Substitutions in a nanobody directed at a Cutibacterium avidum single-stranded DNA-binding protein

The nanobody covered a surface of β-strands and adjoining loops on the single-stranded DNA-binding protein of Cutibacterium avidum, where aromatic side chains lay among charged and polar ones. All structures and effects on binding described here were computational predictions, not measurements.

Target sequence: MSANPSNTVVITGRLARDPKVFGNGDGSATVRFTVMADRTYTDKRGVDSDAIPFKTYVASKEVYDKLWGRLHTGDLVTITGALKIDHYIRGGQDVYEPTVEPDRVKFLDSRKIVADRLAARVAAATTAAAAEAELETAV

Starting nanobody sequence: QVQLQESGGGLVQPGGSLRLSCAASGFTVSNKDMRWYRQAPGEEREFVAFINSNGRITNYADSVKGRFTISRDNGKNTLYLQMNSLKPEDTAVYFCVAEISFDYQSWGQGTQVTVSS

Co-folded model of the target and the binder:
Amino acid sequence: MSANPSNTVVITGRLARDPKVFGNGDGSATVRFTVMADRTYTDKRGVDSDAIPFKTYVASKEVYDKLWGRLHTGDLVTITGALKIDHYIRGGQDVYEPTVEPDRVKFLDSRKIVADRLAARVAAATTAAAAEAELETAV
Amino acid sequence: QVQLQESGGGLVQPGGSLRLSCAASGFTVSNKDMRWYRQAPGEEREFVAFINSNGRITNYADSVKGRFTISRDNGKNTLYLQMNSLKPEDTAVYFCVAEISFDYQSWGQGTQVTVSS
Repeated sequence: MSANPSNTVVITGRLARDPKVFGNGDGSATVRFTVMADRTYTDKRGVDSDAIPFKTYVASKEVYDKLWGRLHTGDLVTITGALKIDHYIRGGQDVYEPTVEPDRVKFLDSRKIVADRLAARVAAATTAAAAEAELETAV
Repeated sequence: QVQLQESGGGLVQPGGSLRLSCAASGFTVSNKDMRWYRQAPGEEREFVAFINSNGRITNYADSVKGRFTISRDNGKNTLYLQMNSLKPEDTAVYFCVAEISFDYQSWGQGTQVTVSS
């Protein structure tokens, strides 16, 4: 946990979706998420934000639960990290894909706001499941 | 074009050793997090070993700690798994896995390791 003075990125925005977790079977995992960073303008195609991809290795479930597992869709955060470039060959061409390796996360929403947002998602999911169950039993 | 090709599997007696190789093309192994997984018949794929992009962090499943070593040769663009003190429970198809980019993981075809007398 230390900033690299030669390579520092700071992004403020909202999570696009819940993080994807690719567990290694031993409690460690690679965690991937996207933060939507607002632009100061809307382009000619109507796009007003940039989707910033983040990827990090998490050494244990304990570390995950304390930090990365607290991230949910819509959470407002400021993340400091380093820019990494994934390079590979596709169709005979070089592909360079940027990804941010996060170092620090600051949650900007209050705990109540986050809790309320999560509770609303659970309630909506419960209602949708009940509606689907009712439909399946109908003739 | 990203490709991974495993080799080095075979039949070995309990207590024996094998070294698996994973030759990579279309990317540089020293720039990617790499893994070995294995799958025994009728079971789900199981994590075996991990090495991060700069090689400083390695991790192992508890069942193989102290017996297996993940490594790589950047000059040959190849990932290795040295397997020592092999047991019948290590019998499986072993897969090399690369995290190529944010939403792109590449898997090899696998190499069979069979440990039996």

Residues were numbered sequentially along each chain, not by an antibody scheme. Every substitution was made in the binder, and each candidate was built on and compared with the running best, initially the starting nanobody.

1. N52Y+N59V+Q105D. In CDR2, Asn52 had no consistent target contact, while Asn59 hydrogen-bonded to target Asp26 and Ser28; Gln105 in CDR3 only grazed target Phe22 and Arg32. The candidate ranked better and became the running best. Tyr52 packed against target Tyr57, Val59 traded the hydrogen bonds for packing on target Asn24 and Asp26, and Asp105 formed a salt bridge with target Arg32. Aromatic packing and charge pairing both plausibly helped, but their contributions were not separated.

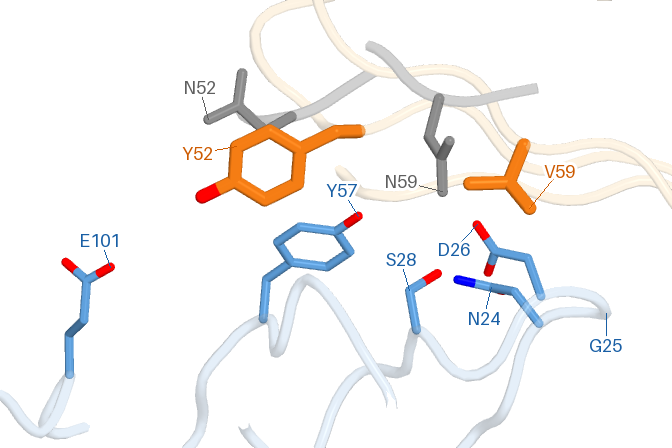
N59V and N52Y near target Asn24, Asp26, Ser28 and Tyr57, with old side chains in gray, new ones in orange and target residues in blue. These views use one predicted model apiece and draw its polar contacts as dashes; some don't hold up in repeat predictions, and the text doesn't count them.

2. D33E. Asp33 in CDR1 made only marginal contact with target Thr30. The substitution gave a predicted gain and was carried forward. Glu33 formed a salt bridge with target Lys55, probably because the extra methylene brought its carboxylate within reach. Binder Asp105 also gained packing against target Phe22.

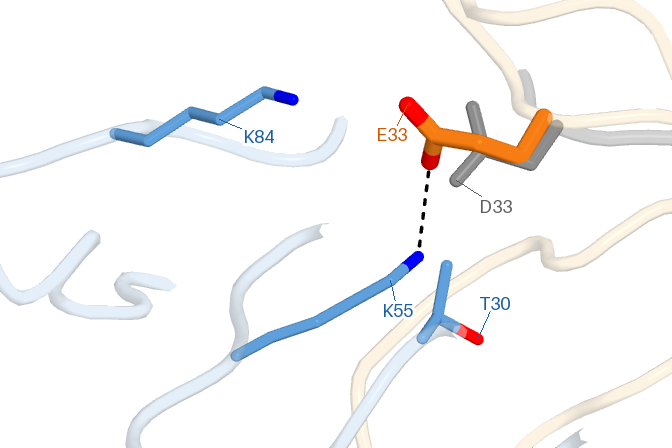
D33E with target Thr30, Lys55 and Lys84.

3. G26P+R35H+F102Q. In CDR1, Gly26 shared a backbone hydrogen bond with target Ile89, and Arg35 lay against target Phe22, hydrogen-bonding to its backbone and to Asn24 and Thr30. Phe102 in CDR3 packed against target Arg32, Phe33, Pro53 and Phe54, with its backbone hydrogen-bonded to Arg32. A large predicted loss followed, and the complex could not be modelled with confidence. Any of the three could have been responsible: proline restricts the backbone, histidine lacks arginine's reach, and glutamine has no ring.

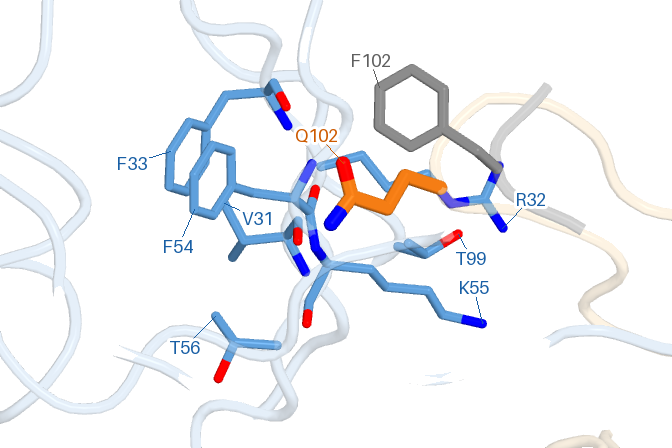
F102Q laid onto the running best's pose, near target Arg32, Phe33 and Phe54.

4. R35P. This candidate changed only Arg35, the CDR1 partner of target Phe22, Asn24 and Thr30. It ranked far worse and had no reliable placement on the target. Proline cannot supply arginine's hydrogen bonds, but it may also have distorted the binder's own strand, so the result did not single out the lost contacts.

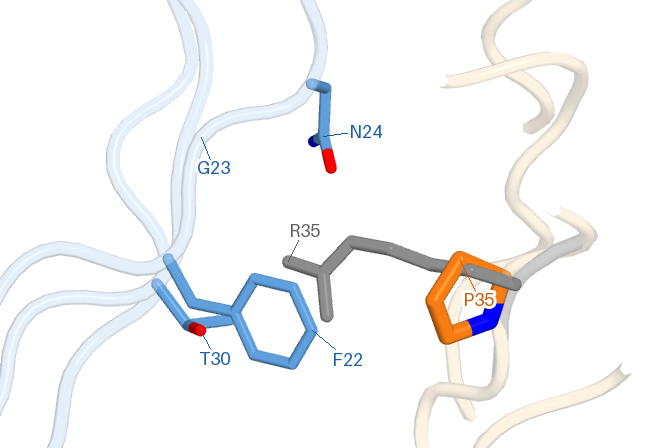
R35P laid onto the running best's pose, with target Phe22, Gly23, Asn24 and Thr30.

5. Y104D. Tyr104 in CDR3 packed against target Tyr88, as did binder Val2, Phe27 and Ile100. The predicted loss was large, and the binding geometry became uncertain. A short, charged side chain was probably a poor replacement for a ring in this largely nonpolar cluster.

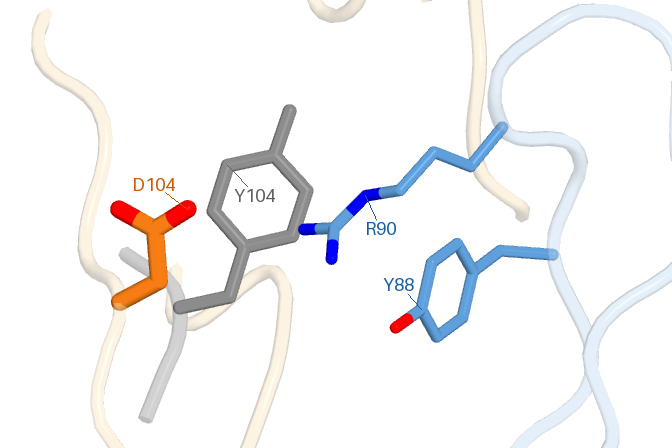
Y104D with target Tyr88 and Arg90.

6. F50E+I100K+S101Y. Phe50 in CDR2 rested on target Asn24 and Tyr57. In CDR3, Ile100 touched target Tyr88, while Ser101 packed against target Asp86 and hydrogen-bonded to Glu97. The combination ranked far worse, without a dependable model of the complex. Charges at two hydrophobic contacts, or a bulky ring in place of serine, could each have disrupted the fit.

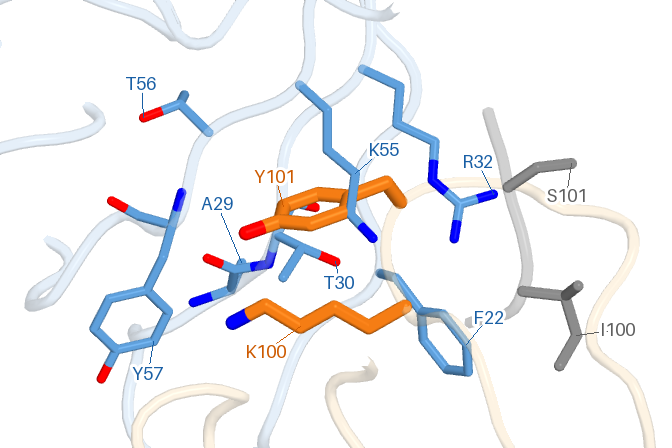
S101Y and I100K laid onto the running best's pose, with target residues including Phe22, Arg32, Lys55 and Tyr57.

7. Y104S. Serine replaced the CDR3 tyrosine that lay against target Tyr88. The result was a large predicted loss, with no confidently placed binder. Because neutral serine fared as badly as aspartate, loss of the large aromatic side chain was a likelier explanation than added charge.

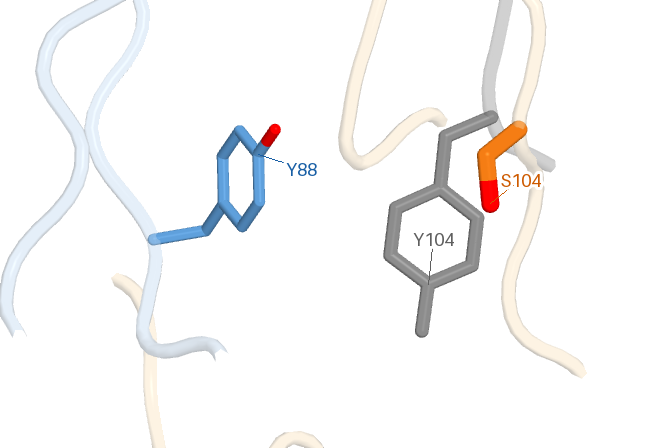
Y104S beside target Tyr88.

8. S53R+V97I+F102Y. Ser53 in CDR2 had no stable target contact; in CDR3, Val97 packed against target Phe22 and Phe102 against target Arg32, Phe33, Pro53 and Phe54. The ranking was essentially unchanged, and the running best was retained. Ile97 and Tyr102 preserved the earlier contacts, and Tyr102 added hydrogen bonds to target Thr34 and the backbone of Phe33 and Thr34. Arg53, however, placed a positive charge near target Lys55. Repulsion may have offset the new bonds, or each substitution may simply have mattered little.

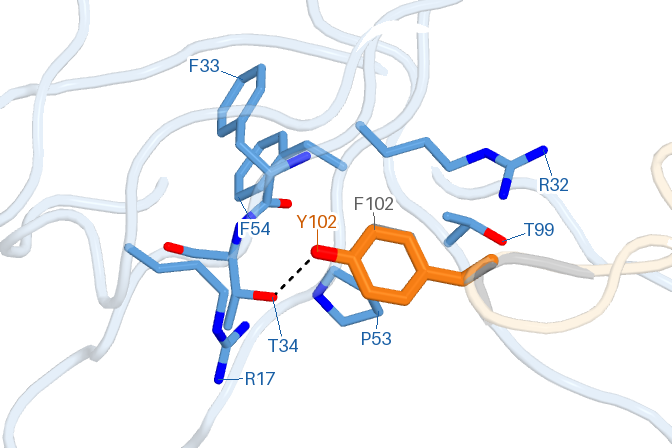
F102Y with target Arg32, Phe33, Thr34, Pro53 and Phe54.

9. F102P. The sole change was at Phe102, which met target Arg32 with its backbone and packed against Arg32, Phe33, Pro53 and Phe54. This candidate ranked far worse, and its position on the target was unresolved. Proline removed both the aromatic ring and the backbone amide hydrogen, and may also have reshaped CDR3.

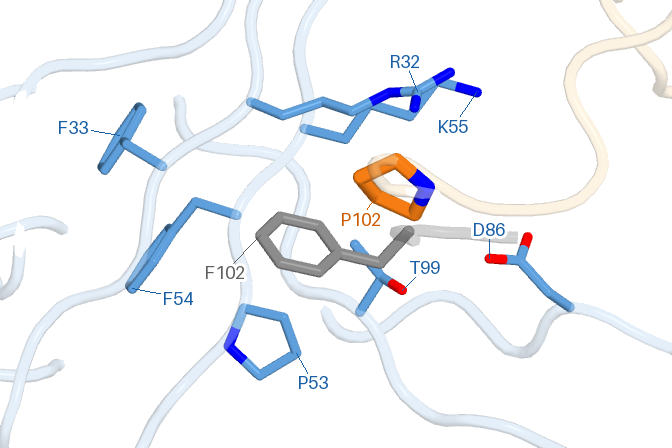
F102P laid onto the running best's pose, near target Arg32, Phe33, Pro53 and Phe54.

10. I57Y+S101D+F102R. Binder Ile57 in CDR2 packed against target Tyr57, Ser101 contacted target Asp86 and Glu97, and Phe102 occupied the patch around target Arg32 and Phe54. Together the substitutions produced a large predicted loss and no trustworthy binding mode. Asp101 would have faced acidic residues and Arg102 a target arginine, making repulsion a plausible cause, although the bulkier binder Tyr57 could not be excluded.

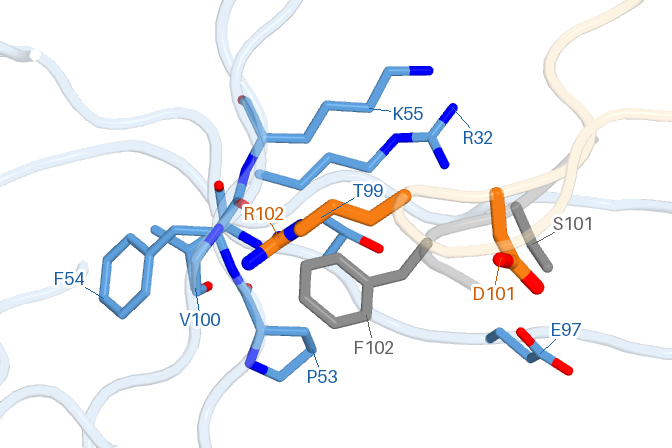
F102R and S101D laid onto the running best's pose, near target Arg32, Phe54, Lys55 and Glu97.

11. E33D+Y52H+I57T. Glu33 formed the salt bridge with target Lys55, while binder Tyr52 and Ile57 both packed against target Tyr57. The candidate ranked worse and was set aside. His52 and Thr57 still touched target Tyr57, but Asp33 lost the salt bridge and only brushed target Thr30. Binder Arg35 and Tyr37 also lost their contacts with target Phe22. Reversing the substitution from candidate 2 probably contributed, though the smaller CDR2 side chains may have too.

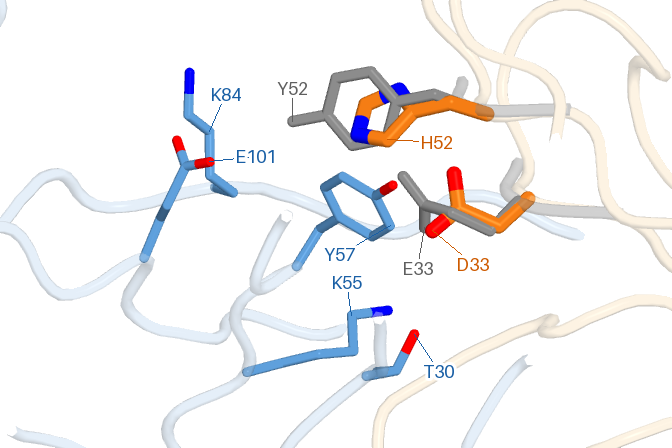
Y52H and E33D with target Thr30, Lys55 and Tyr57.

12. G26R+E99L+S101N. Gly26 paired with the backbone of target Ile89, and Ser101 with target Asp86 and Glu97. Glu99 in CDR3 formed salt bridges with target Arg32 and Lys55, hydrogen-bonded to Thr30 and packed against Phe22. The predicted loss was large, leaving no credible docked structure. Leucine could not pair with the basic residues, a likely cost that was not separated from the other changes.

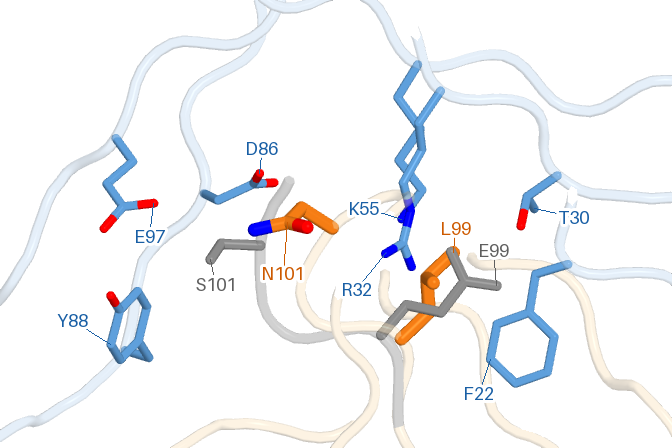
E99L and S101N laid onto the running best's pose, near target Arg32, Lys55, Asp86 and Glu97.

13. F27L+V97I+Y104N. Phe27 in CDR1 and Tyr104 both lay against target Tyr88, and Val97 against target Phe22. This set ranked far worse, and the interface was not confidently predicted. Ile97 had been accommodated in candidate 8, whereas replacing Tyr104 alone had been costly, so the removal of aromatic partners from target Tyr88 was the likelier cause. The effect of Leu27 itself remained unknown.

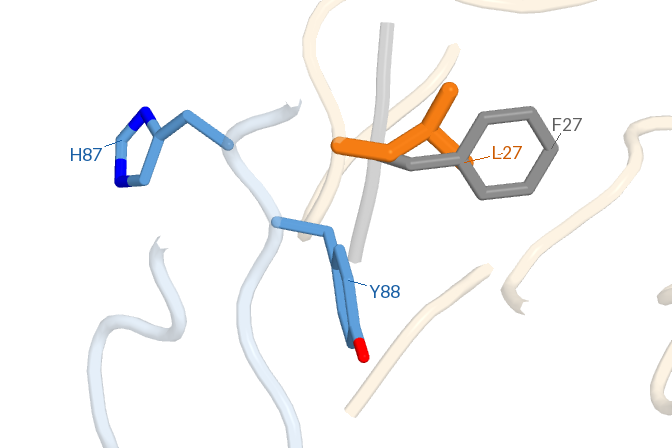
F27L with target His87 and Tyr88.

14. E99S. Only Glu99, which bridged target Arg32 and Lys55 and touched Phe22 and Thr30, was replaced. A large predicted loss resulted, with no well-defined complex. Serine is polar but short and uncharged, which suggested, in agreement with candidate 12, that this position needed a carboxylate able to reach the basic pair.

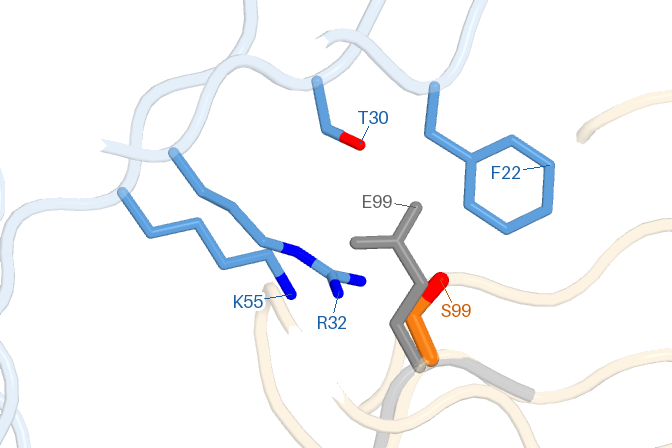
E99S laid onto the running best's pose, with target Phe22, Thr30, Arg32 and Lys55.

15. S101A+F102R+D105N. Within CDR3, Ser101 hydrogen-bonded to target Glu97, Phe102 packed around target Arg32 and Phe54, and Asp105 paired with Arg32 while touching target Phe22. The candidate ranked far worse and could not be docked reliably. It removed a hydroxyl, a ring and a negative charge while adding a positive charge near target Arg32; any of these may have mattered.

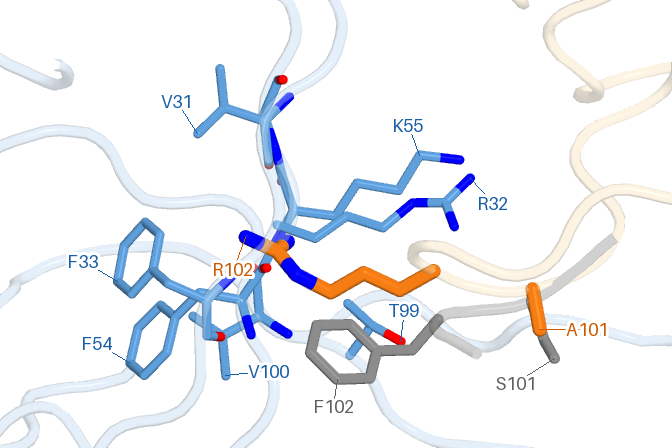
F102R and S101A laid onto the running best's pose, near target Arg32, Phe33, Phe54 and Lys55.

16. F50M+S101R+F102G. Phe50 contacted target Asn24 and Tyr57, Ser101 target Asp86 and Glu97, and Phe102 target Arg32, Phe33, Pro53 and Phe54. These changes brought a large predicted loss, and the binder's orientation was uncertain. Although Arg101 might have complemented its acidic neighbours, glycine would have left the aromatic site empty. The individual effects were unresolved.

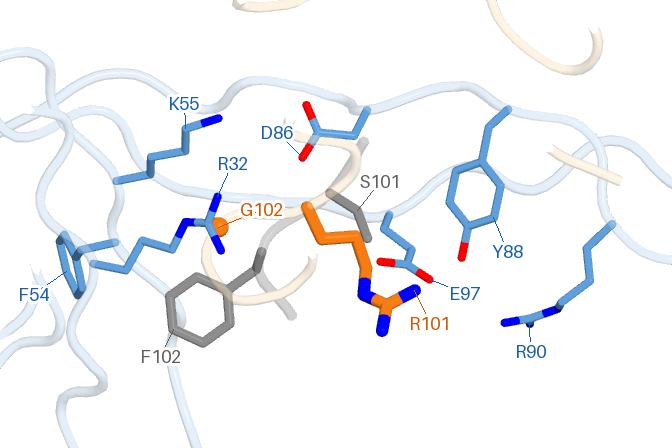
F102G and S101R laid onto the running best's pose, near target Arg32, Phe54, Asp86 and Glu97.

The overall best design was candidate 2, carrying D33E+N52Y+N59V+Q105D. It ranked far better than the starting nanobody, and its interface was predicted with confidence.

Final nanobody sequence: QVQLQESGGGLVQPGGSLRLSCAASGFTVSNKEMRWYRQAPGEEREFVAFIYSNGRITVYADSVKGRFTISRDNGKNTLYLQMNSLKPEDTAVYFCVAEISFDYDSWGQGTQVTVSS

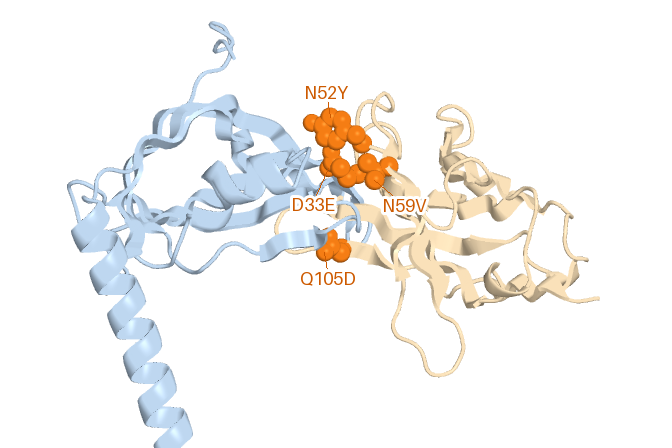
The whole final complex, with the target in pale blue, the binder in pale orange and side chains that differ from the start as orange spheres.

Taken together, the predictions favored acidic binder residues facing target Arg32 and Lys55: glutamate at 99, glutamate rather than aspartate at 33 and, with less direct support, aspartate at 105. They also favored aromatic side chains at binder position 104, against target Tyr88, and at 102, against target Arg32, Phe33, Pro53 and Phe54, where tyrosine appeared to be tolerated as well as phenylalanine.

Binder Arg35 was best retained beside target Phe22, Asn24 and Thr30, although only proline was tested there alone. The preferred design also surrounded target Tyr57 with binder Phe50, Tyr52 and Ile57, and kept Gly26 and Ser101, but these positions were changed only in combinations. The predictions argued against proline at binder positions 35 and 102, small polar residues at 104 and loss of the carboxylate at 99, and more tentatively against added positive charge near target Arg32 and Lys55.